Q: The target is PIR Superfamily Protein: MKSCYSERPEMIQKLDDNSYAFNYNIEEVKKDDETYYECEQVIINESNINDDSIIRDVLLNNWDVNQQLKMVNDYFAYKLGLNKDEMCKTRYENFLDFRSKLKTSVTKSII

The starting nanobody, numbered sequentially along its chain, is: EVQLVESGGGVVQPGGSLRLSCVASRINFWISLMAWYRQTPGNQRDWLATITVLGRTNYADSVKGRFTVSRDNAKNTVYLQMNSLRPEDTALYYCRDDWSDYWGQGTLVTVSS

The predicted pose of the binder on its target:
Amino acid sequence: MKSCYSERPEMIQKLDDNSYAFNYNIEEVKKDDETYYECEQVIINESNINDDSIIRDVLLNNWDVNQQLKMVNDYFAYKLGLNKDEMCKTRYENFLDFRSKLKTSVTKSII
Amino acid sequence: EVQLVESGGGVVQPGGSLRLSCVASRINFWISLMAWYRQTPGNQRDWLATITVLGRTNYADSVKGRFTVSRDNAKNTVYLQMNSLRPEDTALYYCRDDWSDYWGQGTLVTVSS
């Protein structure tokens, strides 16, 4: 979900006792003599967070369980020669690459 | 409102080189699988290359070794370096974010002597 801020937000922001905001892809925008920040935001409804819970929630925000299962099934159909569409391979590669990028970012933010 | 703007097309002799650019507006490059396609009149768009968020690339056999895809996430831009161009590479070239269904206007590449 896109969010707007007048100042650059923190990547992980405690909202209250039971929730956090995870802010990523933070970009500065200049429009009509104003400067503000846009980012993608995931609300994590948990009292305690860790790397694994953040990664899970961010992944689910971008791809629901059915979409994630479809990507895995499509990848294996491609590898088995049952589906020749190259996008079946590359969509799953992109998912894993995003997960790796996310894990690196999250690990640095919590510690 | 996602917009994809391809540029860098032109006329080149066989064996020549061109570099295409694609600037995407209001796209989340943090998750974007970016791809290049081309289309000749009367045919469907042919997939050429993909690049993942970490720079992992894949190519169609017809362009492997001659074309190189790259990306600059800070500029929301994807590039296609085309070398050793052949007359059959003449086409309208498009970029795309695979997650969305948006297509740009394309950029025309003509390879002729």

A: All structures and binding outcomes here are computed predictions, not measurements.

Q: How do the nanobody mutations Leu33 to Ser, Thr50 to Ile and Asp98 to Glu look together?

A: Poor; predicted binding deteriorates sharply. The original residues cover the target's Met87, Thr90, Arg91 and Asn94, including a salt bridge to Arg91. The variant has no reliable pose, and no single mutation can be blamed.

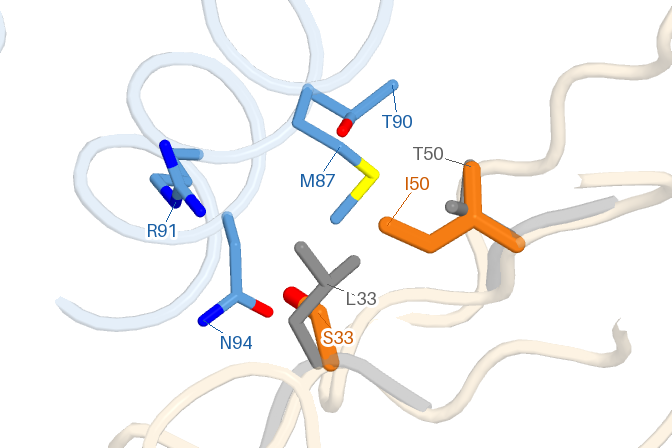
Leu33 to Ser and Thr50 to Ile, overlaid on the earlier pose, with old side chains gray, new ones orange, and target Met87, Thr90, Arg91 and Asn94 blue. Here and below, any dashes link polar atoms that lie close in one sampled model; the description keeps to bonds found in a majority of the models.

Q: Is Asn58 to His an improvement over the baseline?

A: No, it's a large predicted step backward. In CDR2, Asn58 hydrogen-bonds to target Lys89 and Glu93 and rests against Thr90. The variant cannot be placed reliably, leaving the cause unclear.

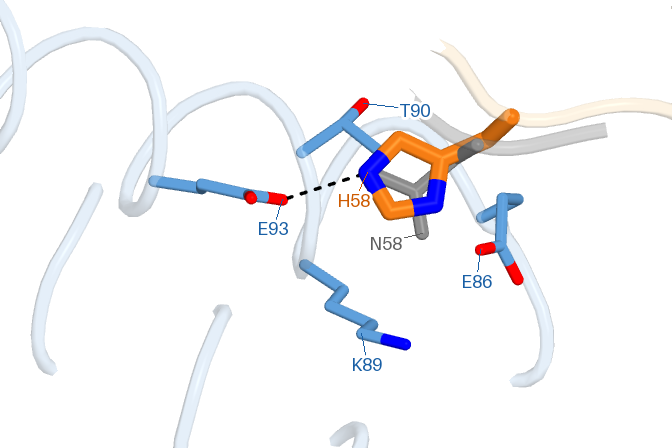
Asn58 to His beside target Lys89, Thr90 and Glu93.

Q: I only have budget for variants that improve binding. Does combining Ser32 to Ala, Asn58 to His and Asp98 to Glu qualify?

A: It qualifies; predicted binding goes up, and this becomes the baseline. Residue 32 still only grazes target Asn94. His58 keeps both hydrogen bonds and adds packing against target Lys89. Glu98 stays against target Met87 but trades the Arg91 salt bridge for a backbone hydrogen bond. No mutation earns sole credit, and since His58 alone fares badly, its effect appears to depend on context.

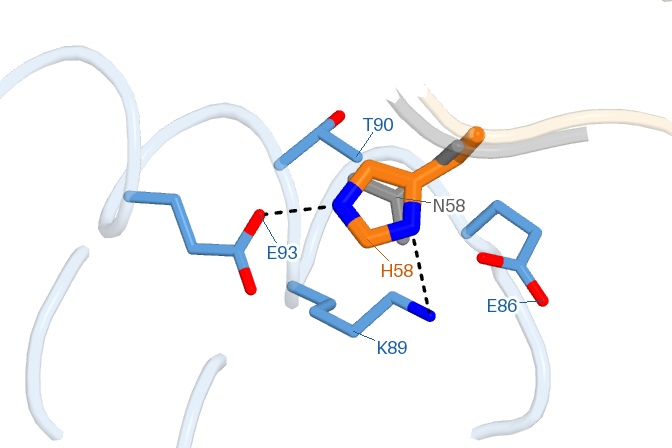
Asn58 to His with target Glu86, Lys89, Thr90 and Glu93.

Q: Do Leu33 to Thr, Val53 to Glu and His58 to Tyr together leave affinity intact?

A: No, modelled affinity drops steeply. In the baseline, Leu33 and the Val53 backbone both meet target Asn94, while His58 bonds to target Lys89 and Glu93. No dependable pose emerges. Glutamate near target Asp97 might be repelled, but that effect isn't isolated.

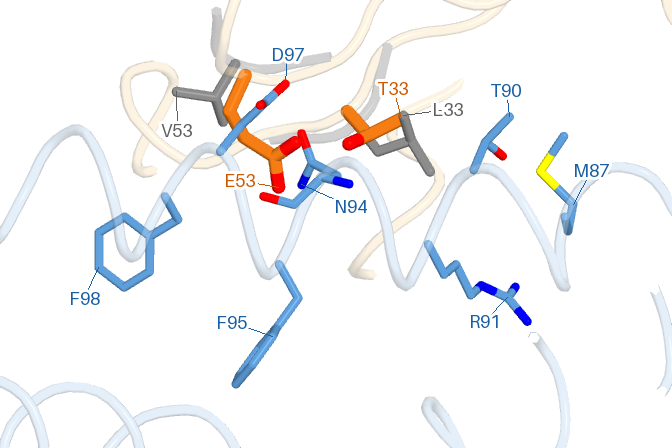
Leu33 to Thr and Val53 to Glu, overlaid on the earlier pose, near target Arg91, Asn94 and Asp97.

Q: How does Arg56 to Ile look for binding?

A: Poor; computed binding weakens. Arg56 in CDR2 forms a salt bridge with target Asp97, whereas isoleucine only brushes that residue and Glu93. This acidic patch probably favors a positive charge.

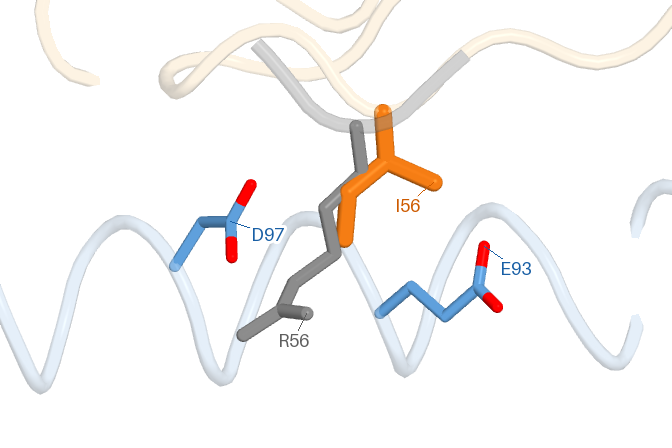
Arg56 to Ile beside target Glu93 and Asp97.

Q: Is the variant with Ile27 to Thr, Thr52 to Ile and His58 to Tyr an improvement?

A: No, it's predicted to be far worse. Baseline Thr52 hydrogen-bonds to target Asp97, which an isoleucine side chain cannot do. But Ile27's faint contact with target Asn25 and the nanobody's His58 hydrogen bonds are also at stake, and there is no trustworthy pose to inspect.

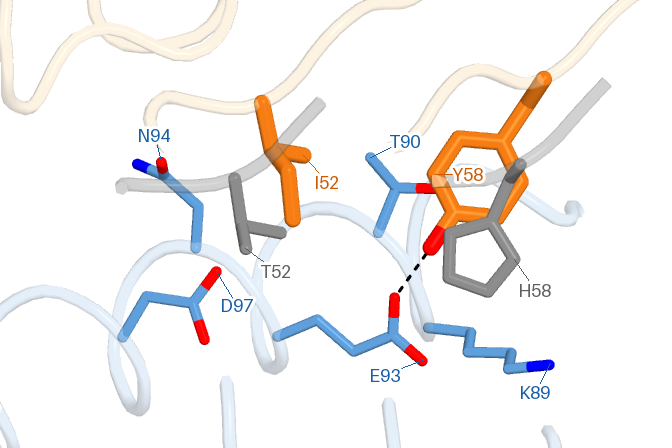
Thr52 to Ile and His58 to Tyr near target Lys89, Glu93 and Asp97.

Q: Does Leu54 to Ser earn a place in my budget?

A: It doesn't; expected binding goes down. Leu54 in CDR2 lies against target Asp97 and Lys101. Serine gains a hydrogen bond to the aspartate but loses the lysine, suggesting that leucine's packing is worth more.

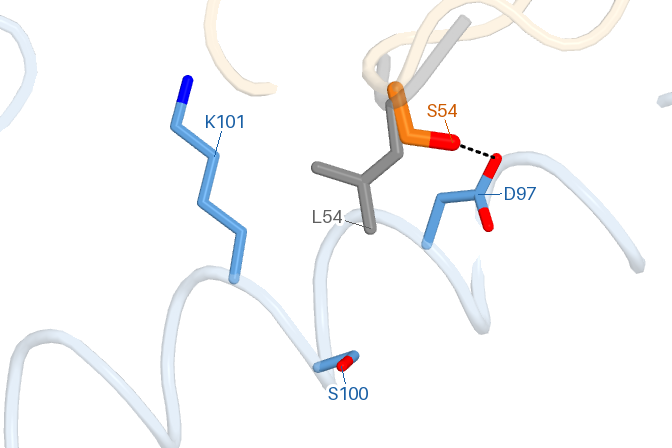
Leu54 to Ser beside target Asp97, Ser100 and Lys101.

Q: Does Ile27 to Ala leave affinity intact?

A: No, predicted affinity plunges, with no reliable pose. Ile27 hardly touches target Asn25, so contacts don't explain this. Its bulk may support the shape of CDR1.

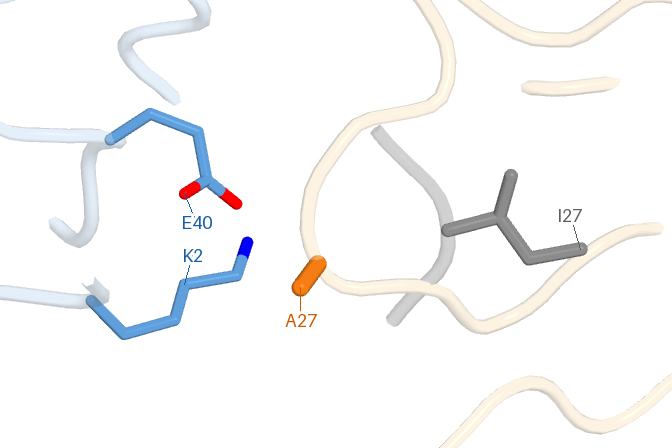
Ile27 to Ala, overlaid on the earlier pose, near target Lys2 and Glu40.

Q: How does Leu54 to Asn look?

A: Poor; modelled binding declines. Asparagine hydrogen-bonds to the backbone of target Asp97 but gives up Lys101. As with serine, a polar bond seems not to replace leucine's fit.

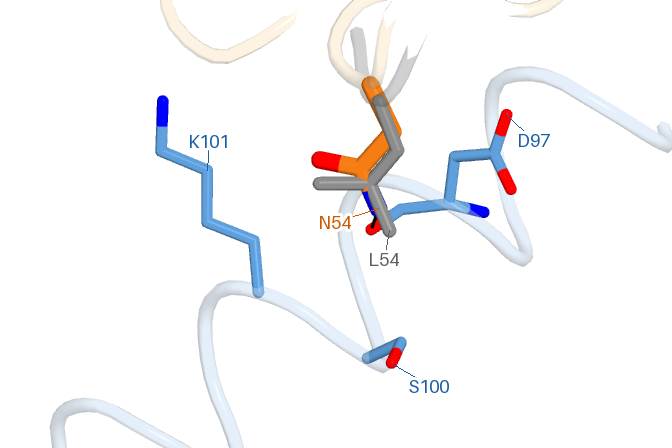
Leu54 to Asn beside target Asp97, Ser100 and Lys101.

Q: Do Ile31 to His, Leu54 to His and Trp99 to Met together improve on the baseline?

A: No, they're a predicted step backward. His31 adds a hydrogen bond to target Asn62. His54 bonds to target Asp97 but loses Lys101. Met99 keeps target Trp63 and Arg91 while exchanging Met71 for Asn94 and Phe95. Elsewhere, nanobody Asn28 loses its bond to target Asn25. The new contacts apparently don't offset the losses, though the mutations' effects can't be separated.

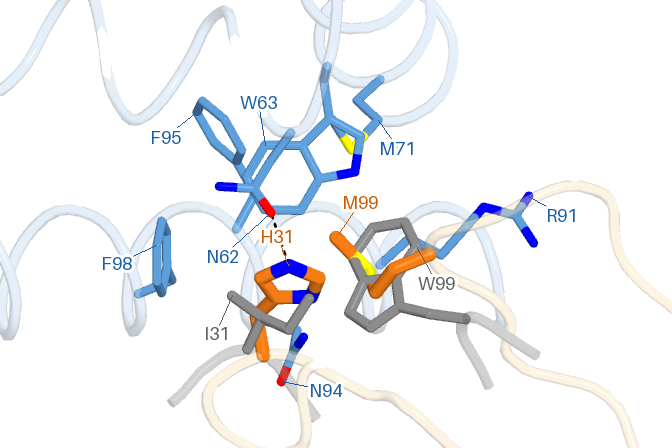
Trp99 to Met and Ile31 to His among target Asn62, Trp63, Arg91 and Phe98.

Q: Is the combination of Ala32 to Ser, Thr52 to His and Trp99 to Met worth my budget?

A: It isn't; computed binding falls heavily. In the baseline, Ala32 skims target Asn94, nanobody Thr52 bonds to target Asp97, and nanobody Trp99 leans on target Trp63, Met71 and Arg91. With three mutations and no credible pose, the cause stays open.

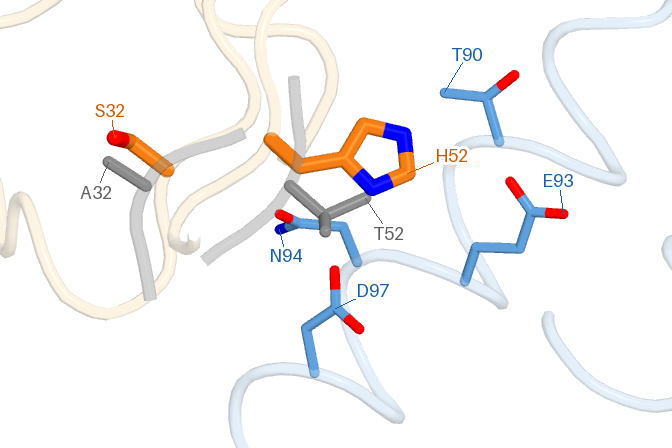
Thr52 to His and Ala32 to Ser near target Glu93, Asn94 and Asp97.

Q: Does Trp99 to Thr leave affinity intact?

A: Predicted affinity actually increases, making this the baseline. The small CDR3 threonine gives up tryptophan's packing against target Trp63, Met71 and Arg91, and only grazes Trp63 and Asn94. Contacts don't explain the gain; perhaps the large ring is awkward to accommodate.

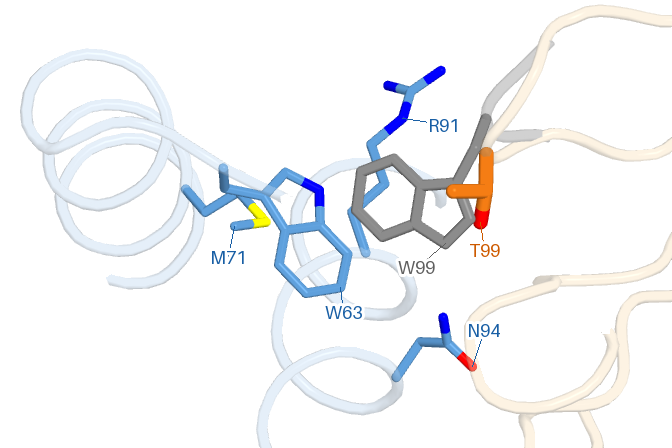
Trp99 to Thr among target Trp63, Met71, Arg91 and Asn94.

Q: How does Leu54 to Ile look for binding?

A: Poor; predicted binding deteriorates. Isoleucine still touches target Asp97 and Lys101, although nanobody Arg56 loses its packing against that aspartate. Together with serine and asparagine, this suggests leucine's shape matters beyond being hydrophobic.

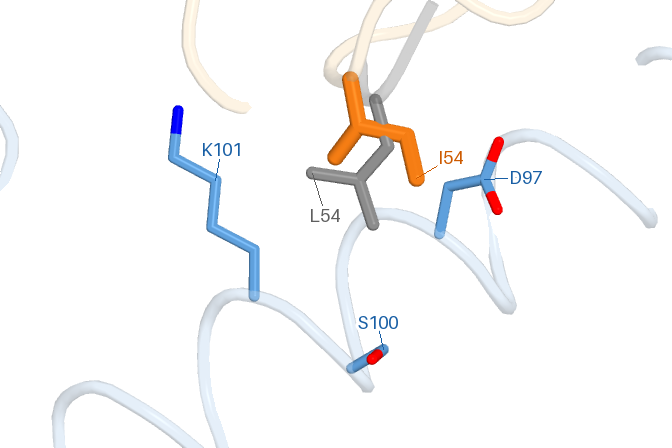
Leu54 to Ile beside target Asp97, Ser100 and Lys101.

Q: Is Leu33 to Ile an improvement?

A: No, it's a large step backward in modelled binding. Both side chains sit against target Thr90, Arg91 and Asn94. However, nanobody Asn28 loses its bond to target Asn25, and nanobody Thr52 its contact with target Glu93. Branching closer to the backbone may shift how the loops sit.

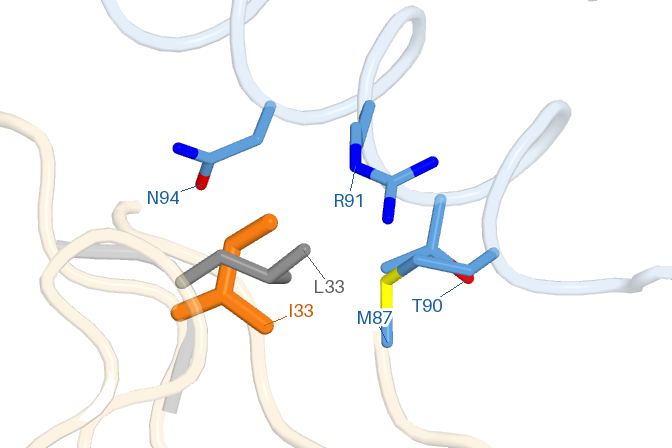
Leu33 to Ile beside target Thr90, Arg91 and Asn94.

Q: Does Ile31 to Thr qualify for my budget?

A: It doesn't; predicted binding is about flat, so the baseline keeps Ile31. Threonine retains packing against target Trp63 and Phe98 and the backbone bond to Asn94, which may be enough despite losing Asn62. Nanobody Asn28 again loses its bond to target Asn25, so that loss alone probably doesn't explain the earlier drops.

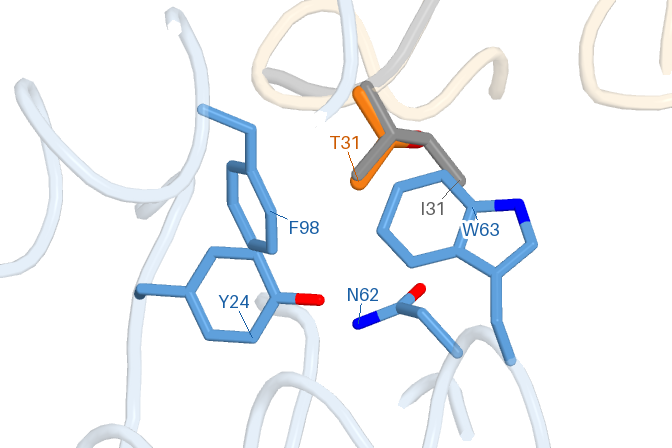
Ile31 to Thr beside target Asn62, Trp63 and Phe98.

Q: Do Ala32 to Ser, Leu33 to Arg and Leu54 to Ile together leave affinity intact?

A: No, expected affinity drops sharply, and the pose is uncertain. Arginine would put a positive charge where nanobody Leu33 meets target Arg91, and nanobody Ile54 is already unfavorable alone. Either could contribute.

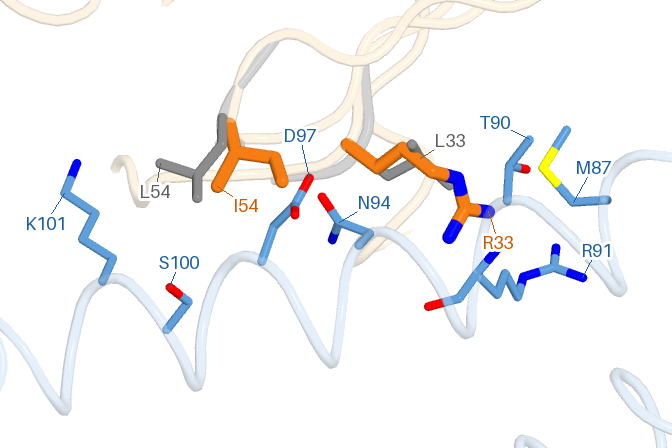
Leu54 to Ile and Leu33 to Arg, overlaid on the earlier pose, near target Arg91, Asp97 and Lys101.

Q: Which design comes out best overall?

A: The one carrying Ser32 to Ala, Asn58 to His, Asp98 to Glu and Trp99 to Thr. It has a confidently modelled interface and is predicted to bind far better than the start: EVQLVESGGGVVQPGGSLRLSCVASRINFWIALMAWYRQTPGNQRDWLATITVLGRTHYADSVKGRFTVSRDNAKNTVYLQMNSLRPEDTALYYCRDETSDYWGQGTLVTVSS

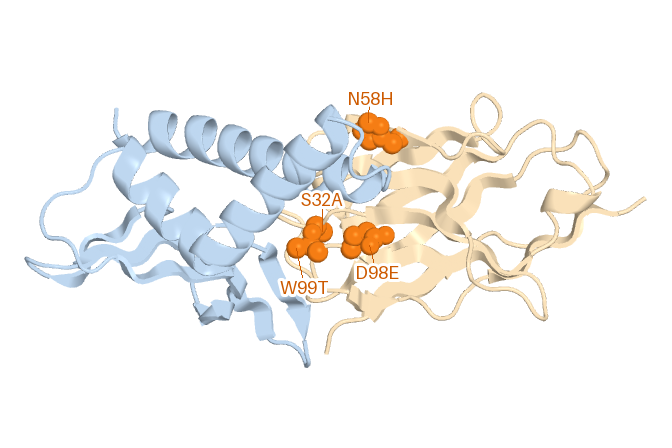
The final complex, with the target pale blue, the nanobody pale orange and the mutated side chains as orange spheres.

Q: What does this target want from a binder?

A: The predictions favor an interface carried by CDR1 and CDR2, largely along the target's helical stretch from Met87 to Ser105. In CDR1, that means aromatic Trp30 against target Tyr24, Phe98 and Lys101, isoleucine or threonine at position 31, and leucine at 33. In CDR2, they favor Leu54 for packing and positively charged Arg56 beside target Asp97, with Thr52 supplying a hydrogen bond. The nanobody's His58 is favored in company with Ala32 and Glu98, and threonine is preferred to tryptophan at 99.

They argue against shrinking the nanobody's Ile27 to alanine, removing the charge at 56, or putting polar residues at 54. Even isoleucine is a poor predicted substitute for leucine at 33 or 54.